# Designing an antibody against a Clostridium DUF2577 protein

The surface covered by this antibody is a patch of strands and loops on a DUF2577 domain-containing protein from Clostridium. It is rich in leucine, isoleucine and valine, with asparagines, threonines and a glutamate among them.

The target sequence: MSKITELVSEFKKRDNPNMVGNILGTTLSITPLKIGILLNEVILDSSNCFLCSNLIENYKRNAVMEIKDYSVECSATDGRGDTISNIHISTKTNYDTVITFKDILKIGDIVLLIPDYTGQTFFVLDKVVI

The starting antibody Fv: VH: EVQLVQSGAEVKKPGSSVKVSCKASGGTYDNYDLSWVRQAPGQGLEWMGGYVSLYGKINYAQKFQGRVTITADESTSTAYMELSSLRSEDTAVYYCARIDLEIPPGFGPPTIKKDYWGQGTLVTVSS VL: DIQMTQSPSSLSASVGDRVTITCRASQSIVYYLNWYQQKPGKAPKLLIYDASKLLSGVPSRFSGSGSGTDFTLTISSLQPEDFATYYCQQAFILPRTFGQGTKLEIK

Predicted structure:
């Protein structure tokens, strides 16, 4: 049997009924990662289950933060204790920032899983609130 | 409809092994969990191990890891549980249990379609 | 391992009674709890999974509730065929573990 014939045979096995598609899973452990699927009858781990970046602890994203409608109150005095008038505070509305994601997954969280074409590897897309 | 038929009762001496079979007949469904559960006389239920048919990994309760071996022969639709180094505490009825799993169309959560149990196999360990 | 504790250990009731059996887990199992019924000399039978979902063919007088660590099986109007032993089982992690059972007897 040629390698091409063997590959086609494996794809036909994967095309059979009863392959799982997009499914819900439960976070059973975070370190090490364990996700339960099929009512926790199958346990996925880091070898076959990969988190999307939005679910990774300490993931960093560059962003521009827009701050609107804030106020600053301040007072100042000179070296004699007299109040300084005409204090001008200049503000920006857009700030370059870094967002660090914390405490994203916890045990018991329900997640949406997307299988690859083989049905044996899964990507964790996001948490689902039910 | 699936029927699970187990091998007959066995009497064993301490230190020996037992292998219990569980043959499935009827039905053609292939997304299921198969588990082995035992019940000592007058006692509750104890999960020993199992597997899901599509994923092949066999899981064992740590209490039995090293003494229990679960295998399956797909060509005969028969699962086996072998327990070694038998002790008097291993006297129990041993059940195979099957749960047929279903994923509804769309993104619905998995559901249990039906459960099936073998008739039980009494294993008596005595000298 | 997660320990499952049922209460009461036994219960006497009459046909038509409402009965409640409780199950407590030693840690949160979210809602991954099964209820089984077992009659003498027979294999167990699954009634309820995911705390509250009835299997097809189970009479609607059976209901389950709870989440976290505390769960309840309720039979709203007891029938003669309901006299059996009931087991809860956690299905959150491996190994699966059962409660010690609750024997429901006819008064």
């Amino acid at each position: 049997m040629s390698k091409i014939t063997e590959l086609v045979s494996e794809f036909k096995k994967r095309d059979n009924p009863n392959m799982v598609g997009n499914i819900l899973g439960t976070t059973l452990s975070i370190t090490p990662l364990k996700i339960g699927i099929l009512l926790n009858e199958v346990i996925l781990d880091s070898s076959n289950c990969f988190l999307c970046s939005n679910l990774i602890e300490n993931y960093k994203r560059n962003a521009v933060m827009e701050i609107k409608d804030y106020s600053v109150e301040c007072s100042a005095t000179d070296g004699r204790g007299d109040t300084i008038s005409n204090i001008h505070i200049s503000t920006k509305t857009n700030y370059d920032t870094v967002i660090t994601f914390k405490d994203i997954l916890k045990i018991g969280d329900i997640v949406l899983l997307i299988p690859d074409y083989t049905g044996q590897t899964f990507f964790v897309l996001d948490k689902v609130v039910i | 409809e699936v029927q699970l038929v187990q091998s007959g009762a066995e009497v064993k001496k301490p230190g020996s092994s037992v292998k219990v079979s569980c043959k499935a007949s009827g039905g053609t469904y292939d997304n299921y969990d198969l588990s082995w559960v035992r019940q000592a006389p007058g006692q509750g239920l104890e999960w020993m191990g199992g597997y899901v048919s599509l994923y092949g990994k066999i899981n064992y309760a740590q209490k039995f890891q090293g003494r229990v071996t679960i295998t399956a022969d797909e060509s005969t639709s028969t699962a086996y549980m072998e327990l070694s180094s038998l002790r008097s505490e291993d006297t129990a009825v041993y059940y195979c249990a099957r749960i047929d799993l279903e994923i509804p169309p769309g993104f619905g959560p998995p559901t249990i379609k039906k459960d099936y149990w073998g008739q039980g196999t009494l294993v008596t360990v005595s000298s | 391992d997660i320990q499952m504790t049922q209460s009461p250990s036994s219960l006497s009731a009459s046909v038509g009674d409402r009965v409640t059996i409780t199950c407590r887990a030693s840690q949160s199992i979210v809602y991954y709890l099964n209820w089984y019924q077992q009659k003498p000399g027979k294999a167990p039978k699954l009634l309820i999974y995911d705390a509250s979902k009835l299997l097809s063919g189970v009479p609607s007088r059976f209901s389950g509730s709870g989440s976290g660590t505390d769960f309840t099986l309720t039979i709203s109007s007891l029938q003669p065929e309901d006299f059996a032993t009931y087991y809860c089982q956690q299905a959150f992690i491996l190994p699966r573990t059962f409660g010690q059972g609750t024997k429901l007897e006819i008064k």

Residues are numbered sequentially along each chain, without an antibody numbering scheme. HC and LC mark the antibody's heavy and light chains, and residues with neither label belong to the target. Every structure and every statement about binding here comes from computation, with no experiment behind it.

At the start, the HC loops lie over target L38, L39 and V42, while LC side chains form polar contacts with T26 and E41. Each variant is built on the best design so far, called the baseline, and compared with it.

## HC L54V, HC N59S, LC L94Q and LC R96E

What happens when HC L54V and N59S are combined with LC L94Q and R96E?

The variant scores below the baseline and is dropped. It has no reliable modelled pose, so only the old contacts are known. In CDR-H2, HC L54 grazes target N18 and Q120, and HC N59 grazes E41. In CDR-L3, LC L94 rests on I43, while LC R96 forms a salt bridge with E41 and a hydrogen bond to the N40 backbone. Placing a glutamate opposite E41 is a plausible source of trouble, though any of the mutations could contribute.

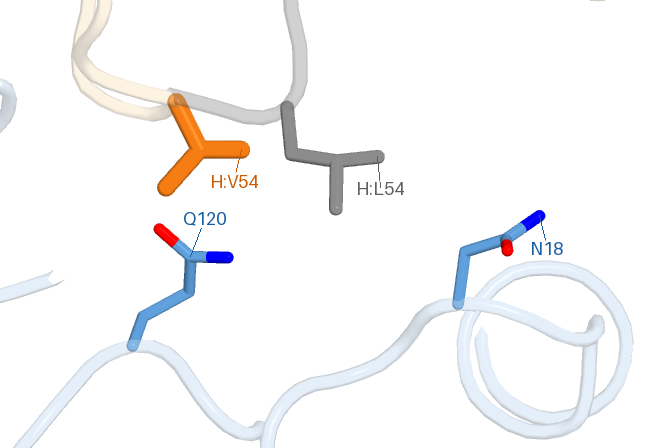
HC L54V near target N18 and Q120, overlaid on the earlier pose, with the old side chain gray, the new one orange and target residues blue. In every panel, a dashed line is a polar contact in that particular model; the text goes by what most predictions agree on, which may be fewer bonds.

## HC V52I, HC Y55F, LC A91P and LC L94V

How does the antibody fare with HC V52I and Y55F plus LC A91P and L94V?

It is expected to be a weaker binder, so the baseline stays. Before the change, HC V52 lies against target E41 and V42, HC Y55 covers V20, L38 and V42, and LC L94 meets I43. The backbone of LC A91 hydrogen-bonds to N40. Proline restricts backbone shape and might disturb that bond, but the variant cannot be placed with confidence and no single cause can be identified.

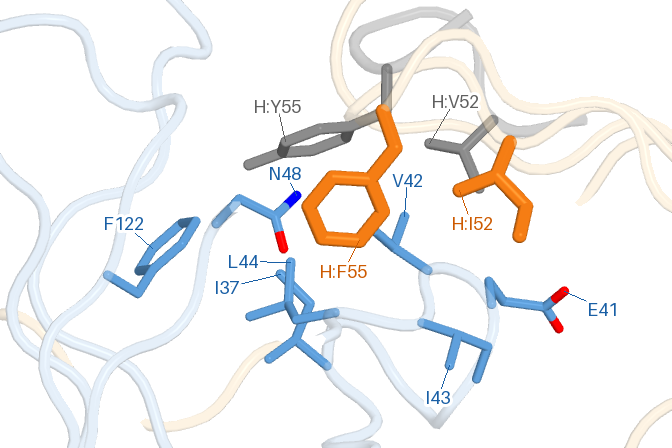
HC Y55F and V52I overlaid on the earlier pose, near target I37, E41, V42, I43 and F122.

## HC L54T and HC I103Y

What do HC L54T and I103Y do together?

This pair scores below the baseline and is set aside. HC L54 has only glancing contact to lose, whereas HC I103, in CDR-H3, sits against target L38. A bulky tyrosine may fit poorly there. With no trustworthy pose, and a threonine introduced alongside it, that remains a guess.

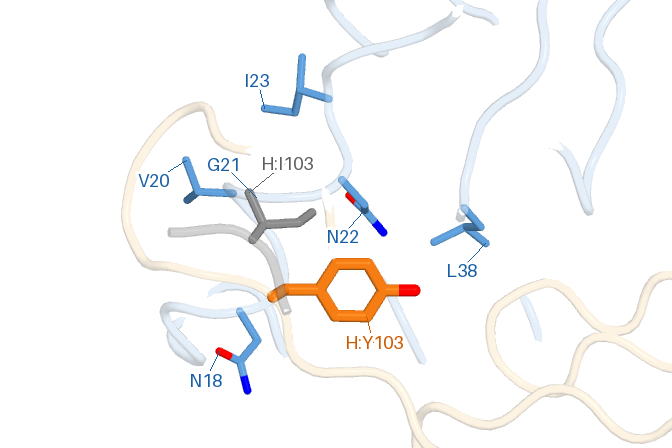
HC I103Y with target N18, V20, G21, N22, I23 and L38.

## LC I93L

What comes of LC I93L alone?

A stronger binder is expected, and the variant becomes the baseline. The isoleucine in CDR-L3 has no consistent target contact, but leucine reaches target L28. The pose shifts, and LC R96 gains a hydrogen bond to the L39 backbone. Leucine branches farther from the main chain than isoleucine does, which may let this loop settle more closely against the target.

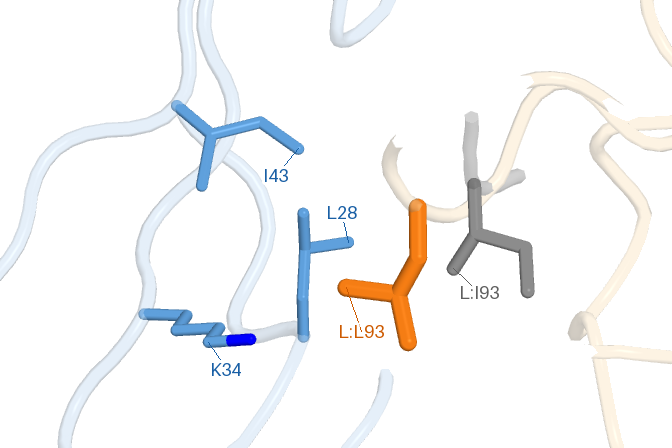
LC I93L with target L28, K34 and I43.

## LC R96K

What is the effect of LC R96K?

The lysine variant scores far below the baseline, yields no dependable pose and is discarded. LC R96 pairs with target E41 while hydrogen-bonding to the backbone of L39 and N40. Lysine keeps the positive charge but lacks the broad guanidinium group that can serve several partners at once. Charge alone therefore seems insufficient here.

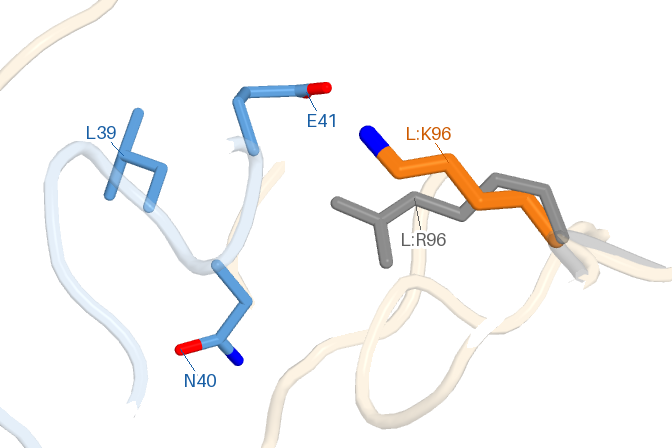
LC R96K overlaid on the earlier pose, beside target L39, N40 and E41.

## HC D30S

How does HC D30S compare?

It scores about level with the baseline and is not kept. Neither aspartate nor serine at this CDR-H1 position holds a steady contact with the target, which fits the lack of effect.

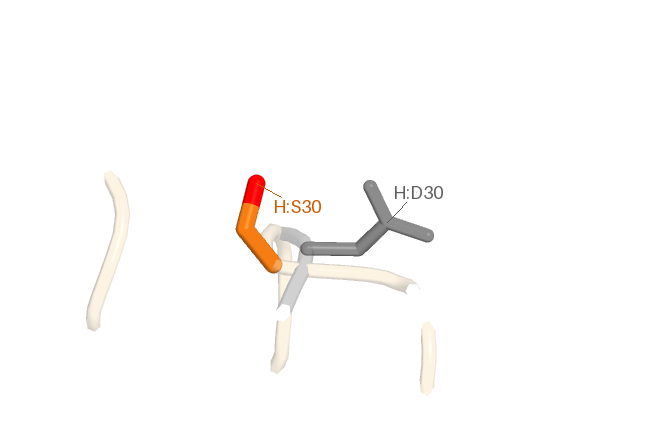
HC D30S, with the old binder overlaid on the new pose and no target residue close enough to draw.

## HC V52W and HC L54A

What follows from pairing HC V52W with L54A?

Predicted binding is essentially unchanged, and the baseline stands. The tryptophan retains valine's contacts with target E41 and V42 and extends to L38. HC A54 just brushes N18, where the leucine had no stable partner in the baseline. As the pose shifts, HC L101 gains contact with L38, but LC R96 loses its bond to the L39 backbone. The gains and the loss may offset each other.

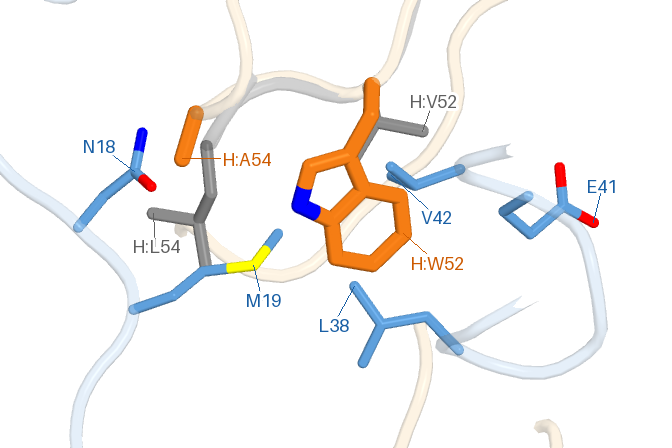
HC V52W and L54A with target N18, M19, L38, E41 and V42, the old binder overlaid on the new pose.

## HC D30S, HC K57I, HC P109L and LC V30L

What if HC D30S, K57I and P109L are made along with LC V30L?

The combination scores above the baseline, and all four mutations are carried forward. The three HC positions previously had no steady contacts. Now HC S30 hydrogen-bonds to target N18, HC I57 in CDR-H2 leans on V42, and HC L109 in CDR-H3 covers L24 and I110. In CDR-L1, LC L30 meets I107 where valine met G108.

Elsewhere, HC Y55 regains contact with V20, and LC F92 leaves I107 while forming a backbone hydrogen bond to N40. Wider coverage of hydrophobic surface is a reasonable explanation, but no mutation can take the credit, and HC D30S did little by itself.

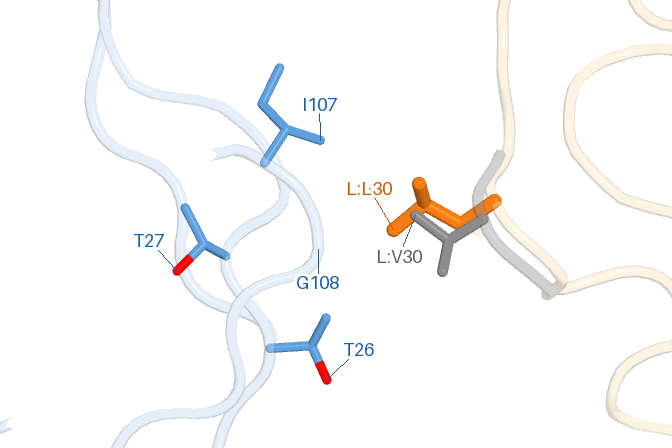
LC V30L with target T26, T27, I107 and G108.

## HC D33V and HC L101I

Where do HC D33V and L101I leave the design?

With both, it is expected to be a stronger binder, and this becomes the new baseline. HC D33, in CDR-H1, presses a negative charge close to target E41. Valine keeps the contact without the like-charge pairing. In CDR-H3, HC I101 touches both L38 and L39, where leucine touched only L39. Less repulsion and a closer fit could each help, and this variant does not separate them.

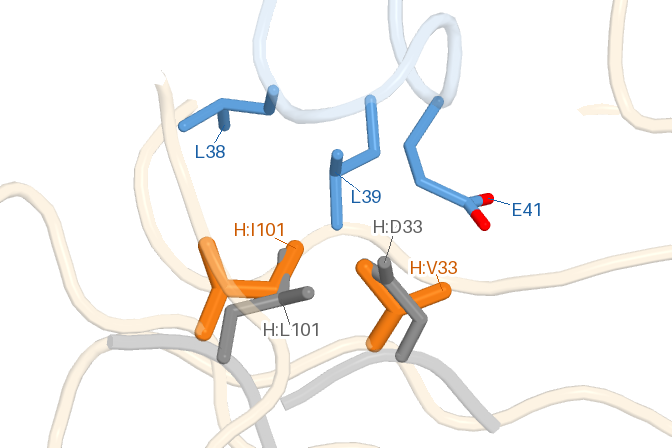
HC L101I and D33V with target L38, L39 and E41.

## HC I57L and HC L109I

What results from HC I57L together with L109I?

The variant scores on a par with the baseline and is not adopted. HC L57 keeps target V42 and adds S9, E10 and F11. Nearby, HC G56 and I58 form backbone-to-backbone hydrogen bonds with K12 and E10, respectively, and HC N59 meets L7. Meanwhile, HC I109 retains only I130 from leucine's patch of L24, I110 and I130. The new contacts near the target's N-terminus bring no net gain, for reasons the model leaves unclear.

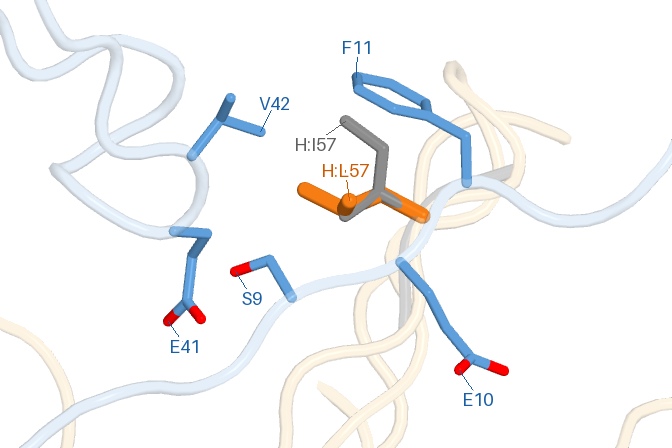
HC I57L with target S9, E10, F11, E41 and V42, the old binder overlaid on the new pose.

## HC G108S and HC L109N

How do HC G108S and L109N affect the outcome?

The expected binding strength stays about the same, and neither mutation is kept. HC G108 had skimmed target L24, and HC L109 had covered L24, I110 and I130. Neither polar replacement holds a contact, and HC P110 also loses L38. The contacts do not explain why this costs so little, but the result suggests that leucine at HC 109 is dispensable.

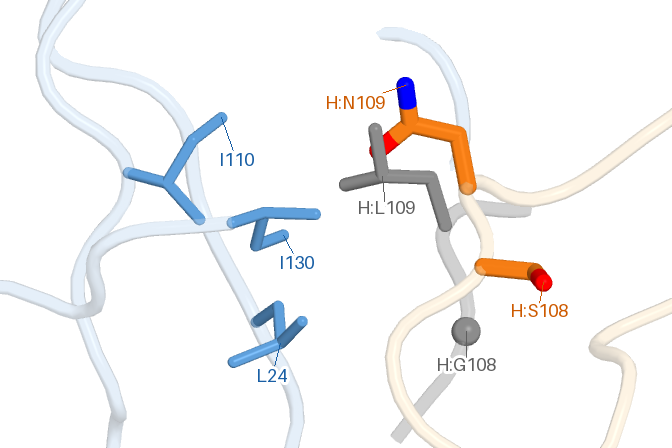
HC L109N and G108S with target L24, I110 and I130.

## HC V33L, HC I101L, HC I103P and LC L30V

What happens with HC V33L, I101L and I103P plus LC L30V?

A much weaker binder is expected, and the baseline is retained. HC L33 adds target L39 to its contact with E41, and HC L101 still touches L38 and L39. HC P103, however, loses isoleucine's contact with L38, and LC V30 moves from I107 back to G108.

The pose shifts: HC Y55 loses V20 and I37, HC F107 loses N22, and LC F92 regains I107. Proline may reshape CDR-H3, or the larger HC L33 may displace the antibody, but neither is tested alone.

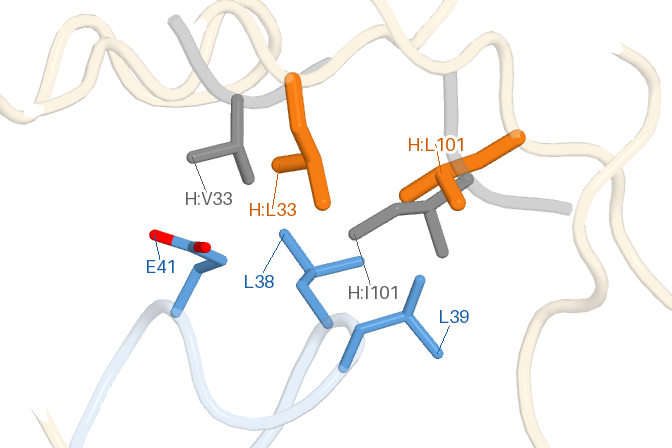
HC I101L and V33L with target L38, L39 and E41.

## LC L55Q

What does LC L55Q do?

It scores much the same as the baseline, which remains in place. This CDR-L2 position makes no lasting contact as either leucine or glutamine, so its polarity appears to matter little to the interface.

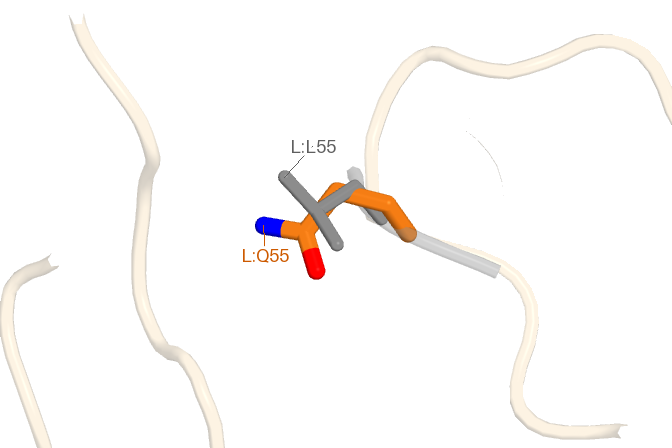
LC L55Q, with no target residue close enough to draw.

## LC Y32F and LC L93Y

How does a variant with LC Y32F and L93Y perform?

It scores roughly even with the baseline and is not taken forward. Without the tyrosine hydroxyl, LC F32 loses the hydrogen bond to target T26, though its ring still lies against T26 and N40. LC L93 rests on I43 in this baseline, and tyrosine keeps that contact while adding K34. LC L30 also picks up G108. Either the hydrogen bond contributes little or the added contacts compensate for it.

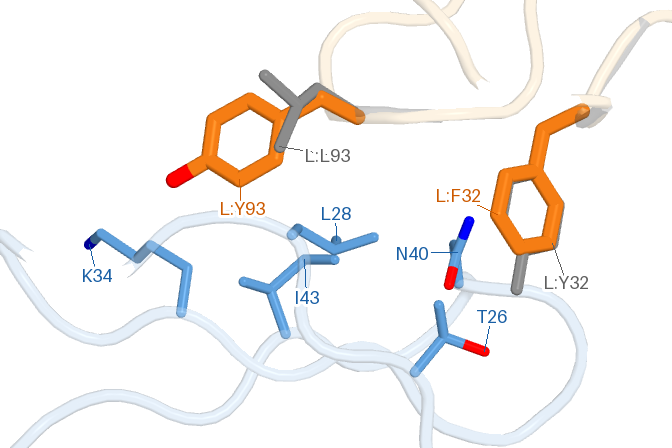
LC Y32F and L93Y with target T26, L28, K34, N40 and I43, the old binder overlaid on the new pose.

## The resulting design

The best design overall carries HC D30S, D33V, K57I, L101I and P109L, with LC V30L and I93L. It scores far above the starting antibody, and its interface is predicted with confidence.

Its sequence: VH: EVQLVQSGAEVKKPGSSVKVSCKASGGTYSNYVLSWVRQAPGQGLEWMGGYVSLYGIINYAQKFQGRVTITADESTSTAYMELSSLRSEDTAVYYCARIDIEIPPGFGLPTIKKDYWGQGTLVTVSS VL: DIQMTQSPSSLSASVGDRVTITCRASQSILYYLNWYQQKPGKAPKLLIYDASKLLSGVPSRFSGSGSGTDFTLTISSLQPEDFATYYCQQAFLLPRTFGQGTKLEIK

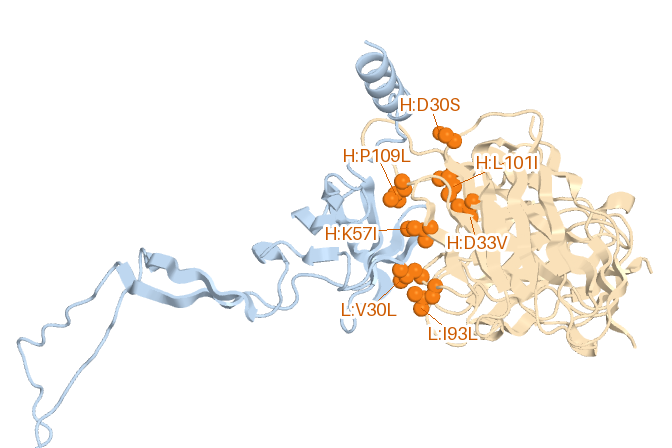
The whole final complex, with the target pale blue, the binder pale orange and side chains that differ from the start shown as orange spheres.

## What this target wants from a binder

The predictions favor a polar anchor on the target's L39–E41 stretch. The clearest requirement is arginine at LC 96, which engages both the E41 side chain and the neighboring backbone. Backbone hydrogen bonds from LC A91 and F92 to N40 complete this arrangement. Across from E41, the preferred design has a small, uncharged valine at HC 33.

Around the anchor, the models favor hydrophobic coverage. HC I101, I103, P110 and I112 cover target L38 and L39, while HC V52, Y55 and I57 surround V42. LC L93 and L94 meet I43, LC L30 meets I107, and an aromatic ring at LC 32 lies over T26 and N40. Leucine over isoleucine at LC 93 is the one gain traced to a single mutation. HC 30, HC 109 and LC 55 appear more tolerant.

The predictions argue against replacing LC R96, even with lysine, and suggest avoiding acidic side chains near E41. Tyrosine or proline at HC 103 and proline at LC 91 also call for caution, although they were tried only alongside other mutations. Extra contacts, including those with the target's N-terminal segment, do not necessarily yield a stronger predicted binder.